Engineer: The target is an ABM domain-containing protein from an Actinomycetes bacterium: MADGVSYASGNWLVTSGSEDEFVSRWTDFLQWTHENIAGFQEANLIRDVVDSRHFVSFARFDDDASQGAWRSADEWAQKMGACRELCDDFQGGQFTPAASV

The starting antibody Fv is: VH: EVQLVESGGVLVKPGGSLKLSCAASGFTFSKFKMSWVRQTPEKRLEWVATINKAGNIKYYTDDVKGRFTVSRDNARNNLFLQMSHLRSEDTGIYYCSRVGVFSQFEFWGRGTTLTVSS VL: DIQMTQSPTSLSVSVGETVTITCRISENTYSFVAWYQQKEGKSPQLLVYADNYLADGVPSRFSGSGSGTQYSLKINSLQSEDFGNYYCQHEYSNLFTFGGGTKVEIK

Analyst: The structures are modeled, so every effect on binding is a prediction, not a measurement.

Engineer: With each chain numbered sequentially, H: and L: marking the heavy and light chains, and target residues unprefixed, what do H:K53L and L:D51E do?

Analyst: Predicted affinity falls. In CDR-H2, H:Lys53 hydrogen-bonds to Thr15 and the Glu85 backbone, while leucine makes no lasting contact. In CDR-L2, the longer L:Glu51 preserves the salt bridge to Arg71. Either change could be responsible.

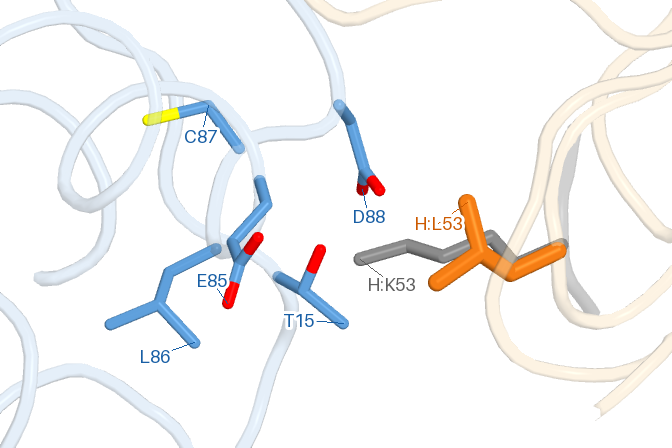
H:K53L beside Thr15 and Glu85, with the old side chain gray, the new one orange and target residues blue. Each close-up shows one of several predicted models, with close polar atoms joined by dashes; a bond that most other predictions lack is treated as absent in the text.

Engineer: What about L:T29V with L:N94Y?

Analyst: The pair is expected to reduce affinity. Neither residue at L:29 in CDR-L1 engages the target. In CDR-L3, L:Tyr94 retains asparagine's hydrogen bond to Asp89 and also rests against that strand residue, so the contacts don't explain the decline.

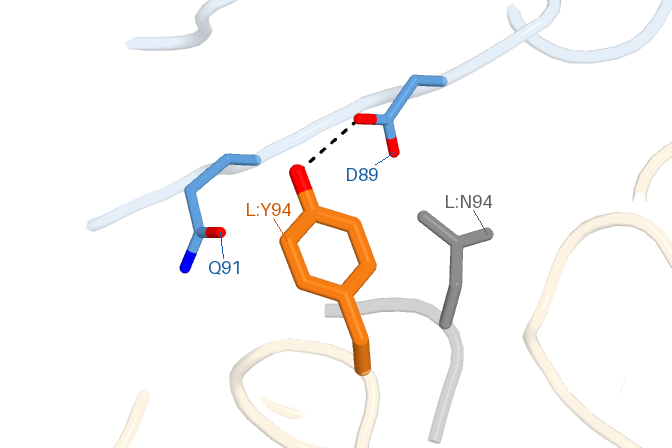
L:N94Y with Asp89 and Gln91.

Engineer: And H:K53A alone?

Analyst: Predicted affinity is about unchanged. Alanine gives up both of lysine's hydrogen bonds, and some light-chain contacts rearrange. Those bonds appear dispensable, though the starting design remains the current lead.

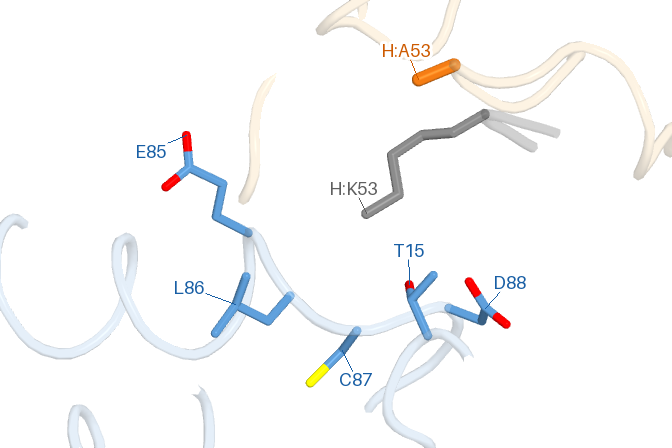
H:K53A near Thr15 and Glu85.

Engineer: How does H:I57L fare?

Analyst: It scores about level with the current lead and is not kept. Isoleucine at this CDR-H2 position has no persistent contact, and leucine only grazes Asp88, suggesting a peripheral site.

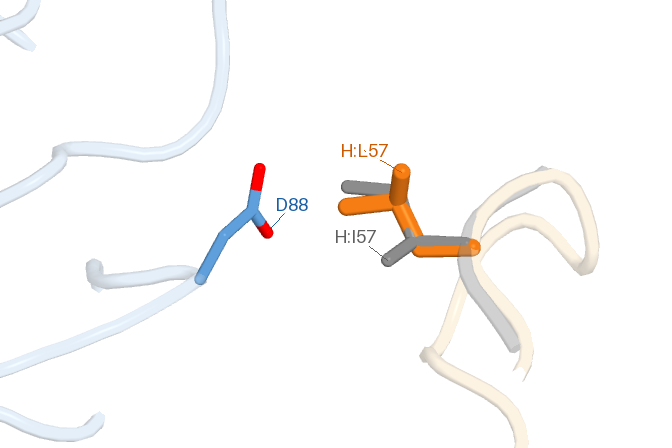
H:I57L beside Asp88.

Engineer: What happens with L:Y30F, L:D51L and L:N94S together?

Analyst: Predicted affinity falls sharply. L:Phe30 in CDR-L1 spreads its contacts to Arg71, Met80 and Phe90, and L:Ser94 still bonds to Asp89. However, uncharged L:Leu51 loses the Arg71 salt bridge, and L:Ala50 and L:Tyr53 lose their hydrogen bonds to that residue. Breaking this polar network may outweigh the added packing.

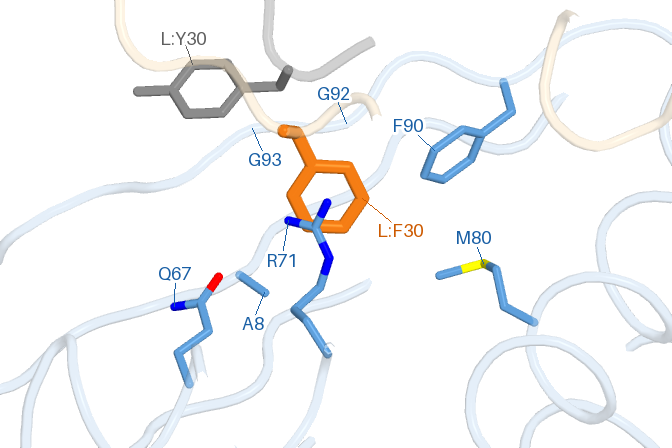
L:Y30F among Arg71, Met80, Phe90 and Gly93.

Engineer: And the trial combining H:K33Q, L:F32Y and L:Y53R?

Analyst: It is predicted to bind more weakly. H:Gln33 in CDR-H1 still just brushes Asp88, L:Tyr32 keeps phenylalanine's contacts, and L:Arg53 adds a bond to the Asp74 backbone. Hydrogen bonds elsewhere to Thr15, Arg71 and Asp89 disappear, which may contribute.

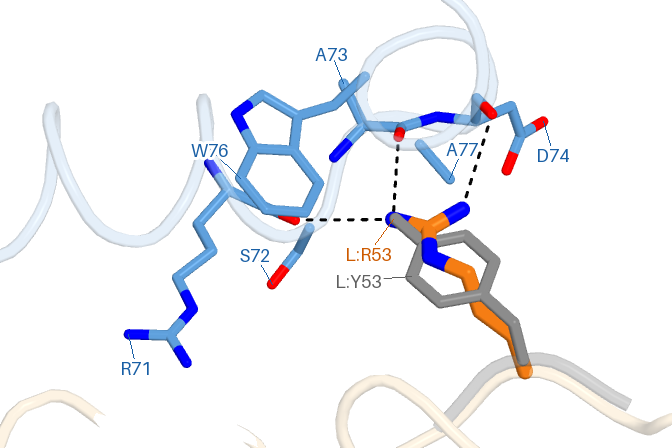
L:Y53R with Arg71, Ala73, Asp74 and Ala77.

Engineer: What do L:A50S, L:D51Q and L:N52T do in CDR-L2?

Analyst: They are expected to reduce affinity greatly. All three positions lose contact with Arg71, and the antibody shifts on the target. Neutral glutamine cannot replace aspartate's salt bridge, again suggesting that the charge matters, although this trial doesn't isolate it.

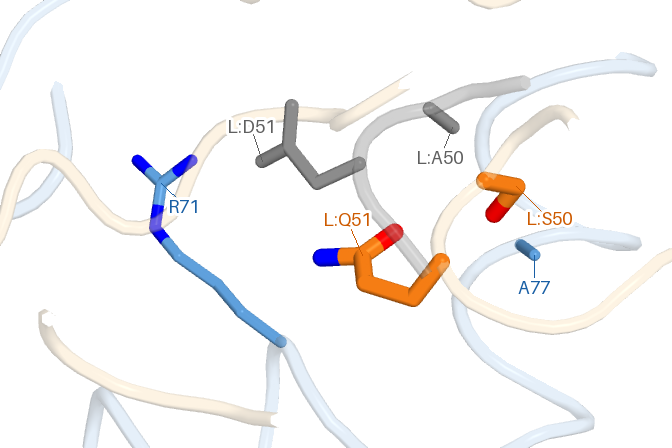
L:A50S and L:D51Q near Arg71 and Ala77.

Engineer: What about H:S103N in CDR-H3?

Analyst: Predicted affinity rises, and this becomes the current lead. Serine and asparagine are both small and polar, and both only skim Arg84, so the contacts offer no clear reason.

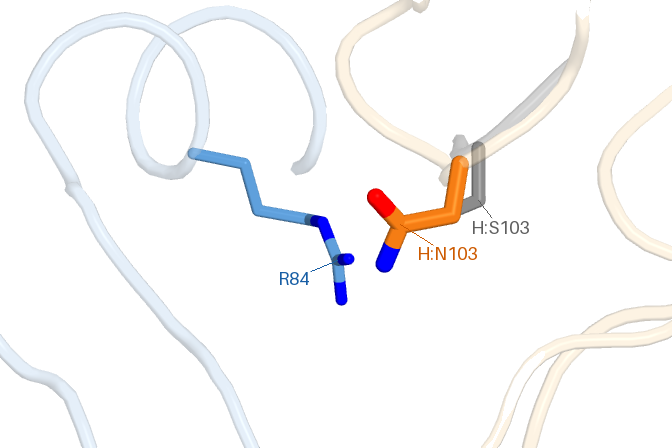
H:S103N beside Arg84.

Engineer: How do H:F102V, L:Y30G and L:N52P compare with that?

Analyst: They score far below it, and the antibody cannot be placed reliably. In the current lead, H:Phe102 of CDR-H3 lies against helical Trp76, Ala77, Met80, Gly81 and Arg84, L:Tyr30 covers Gly93 and Gln94, and L:Asn52 bonds to Arg71. Removing aromatic bulk or constraining a loop with proline could each undermine that fit.

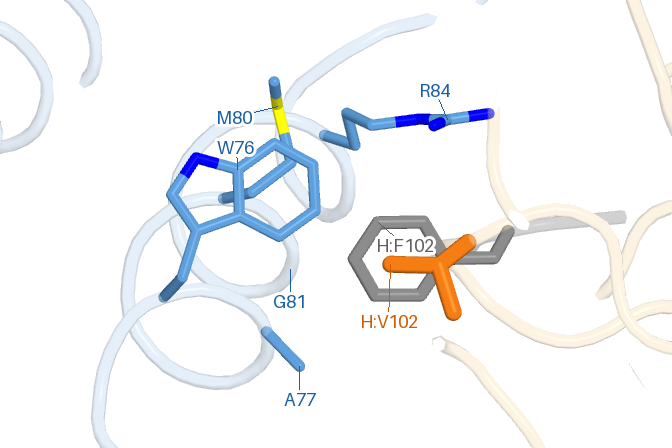
H:F102V with Trp76, Met80 and Arg84.

Engineer: And H:V101D with L:E91S?

Analyst: Predicted affinity falls steeply, again without a dependable binding arrangement. H:Val101 normally nestles against Gly81, Arg84 and Glu85, its backbone bonding to Arg84, whereas L:Glu91 in CDR-L3 has no regular target partner. Burying aspartate near acidic Glu85 is a plausible cause, though not tested alone.

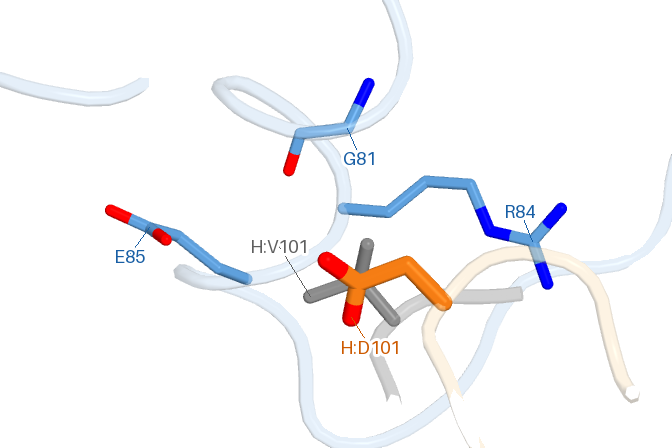
H:V101D among Gly81, Arg84 and Glu85.

Engineer: What comes of L:Y30I, L:F32E and L:Y53H?

Analyst: Together they are expected to enhance affinity, and all join the current lead. L:Ile30 preserves the packing against Gly93 and Gln94. In CDR-L1, L:Glu32 exchanges an aromatic contact with Trp76 for a salt bridge to Arg84. L:His53 keeps tyrosine's bond to the Arg71 backbone, loses the one to Ala73 and settles against Ser72. The new charge pair may help, but the credit belongs to the set.

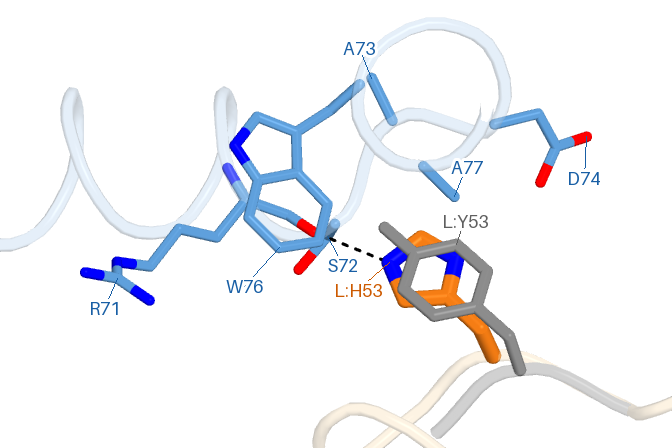
L:Y53H with Arg71, Ser72, Trp76 and Ala77.

Engineer: What does H:F102W do?

Analyst: That design is predicted to bind much more weakly. Tryptophan meets the same residues as phenylalanine, but L:His53 loses its packing against Ser72 and Trp76. The larger ring may crowd a surface that both chains share.

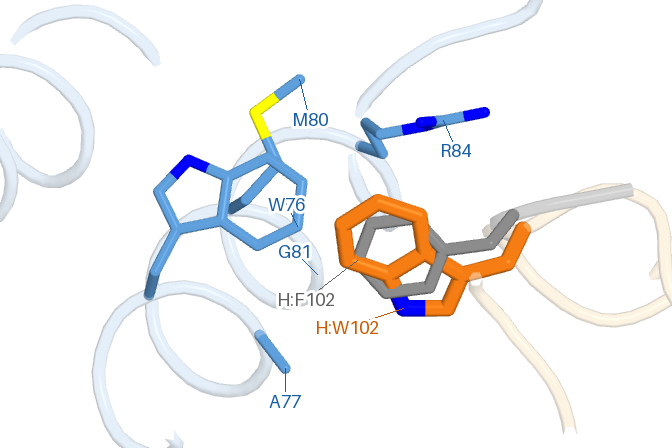
H:F102W beside Trp76, Ala77 and Met80.

Engineer: And H:F102P?

Analyst: It scores far below the current lead. Proline retains only a glancing contact with Arg84, the antibody moves, and H:Val101 loses its backbone bond to that arginine. Proline probably both leaves the nonpolar patch uncovered and distorts the loop.

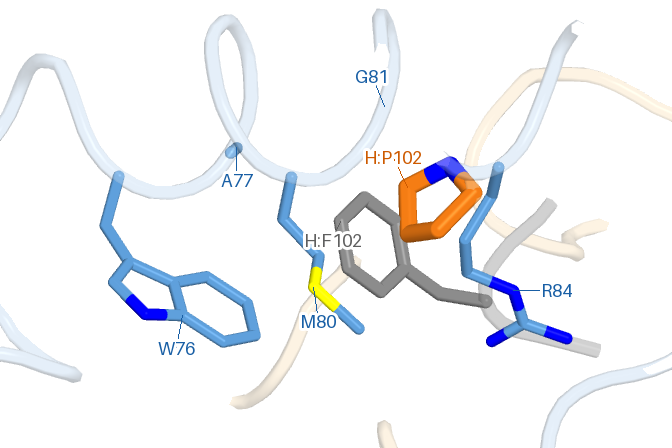
H:F102P near Trp76, Met80 and Arg84.

Engineer: How about H:F102Y with L:I30Y?

Analyst: Predicted affinity falls. H:Tyr102 keeps the ring's packing and adds bonds to the Ala77 and Gly81 backbones, while L:Tyr30 reaches Gln67 and Arg71. Meanwhile, L:Asn52 loses its bond to Ser72, and L:His53 its hold on Arg71 and Ser72. The additions may come at CDR-L2's expense.

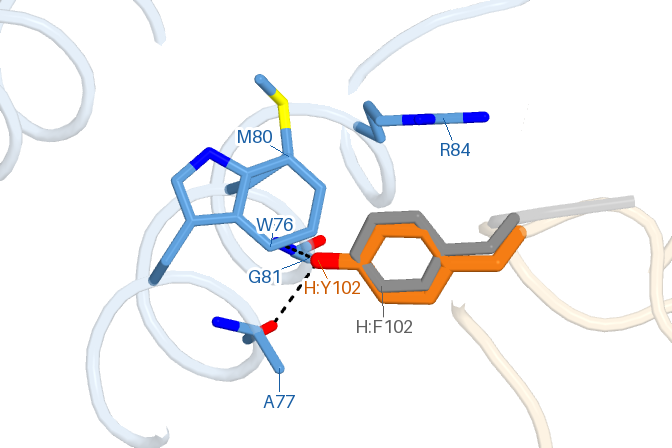
H:F102Y with Ala77, Met80 and Gly81.

Engineer: What do L:N52V and L:N94H do?

Analyst: This design is predicted to bind more tightly, so both changes are kept. L:Val52 stays against Ser72 without asparagine's hydrogen bond. L:His94 lightly brushes Asp89, as asparagine does, and also Gln91, while H:Lys53 loses its Thr15 bond. These contacts leave the gain unexplained.

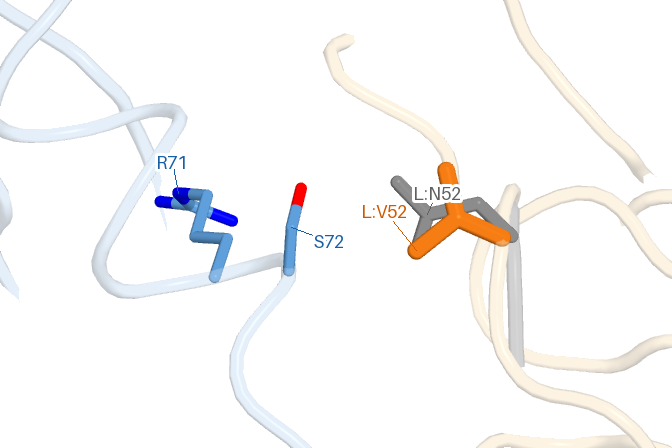
L:N52V beside Arg71 and Ser72.

Engineer: Which design is best overall?

Analyst: The one carrying H:S103N, L:Y30I, L:F32E, L:N52V, L:Y53H and L:N94H. It scores far above the start and has a confidently modeled interface: VH: EVQLVESGGVLVKPGGSLKLSCAASGFTFSKFKMSWVRQTPEKRLEWVATINKAGNIKYYTDDVKGRFTVSRDNARNNLFLQMSHLRSEDTGIYYCSRVGVFNQFEFWGRGTTLTVSS VL: DIQMTQSPTSLSVSVGETVTITCRISENTISEVAWYQQKEGKSPQLLVYADVHLADGVPSRFSGSGSGTQYSLKINSLQSEDFGNYYCQHEYSHLFTFGGGTKVEIK

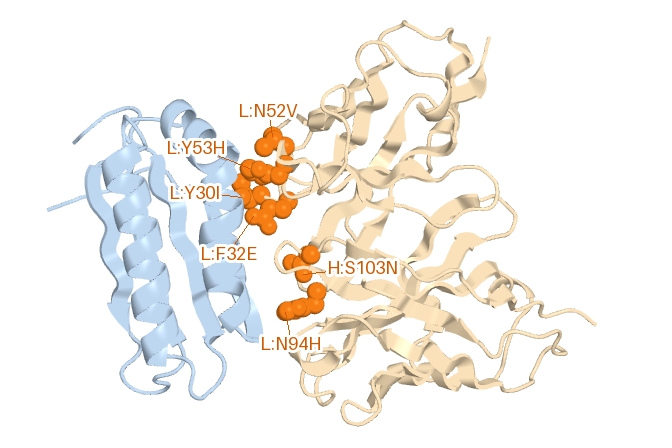
The final complex, with the target pale blue, the binder pale orange and side chains that differ from the start as orange spheres.

Engineer: What does this target want from a binder?

Analyst: The predictions favor a hydrophobic CDR-H3 pair on the helical surface from Trp76 to Glu85: compact valine at H:101 and phenylalanine at H:102. Around that core, they favor acidic L:Glu32 facing Arg84, nonpolar L:Ile30 over Gly93 and Gln94, and L:Val52 and L:His53 against Ser72, with histidine bonding to the Arg71 backbone. Those light-chain choices are supported only in combination. L:Tyr49 and L:Ala50 add packing on Ala77 and Trp76, while H:Lys53 bonds to the Glu85 and Cys87 backbones but appears replaceable by alanine.

The predictions disfavor tryptophan or proline at H:102. Less directly, they argue against valine or tyrosine there, aspartate at H:101 and replacing L:Asp51, especially with a neutral residue. Extra contacts alone do not ensure higher predicted affinity, particularly when CDR-L2 loses its own.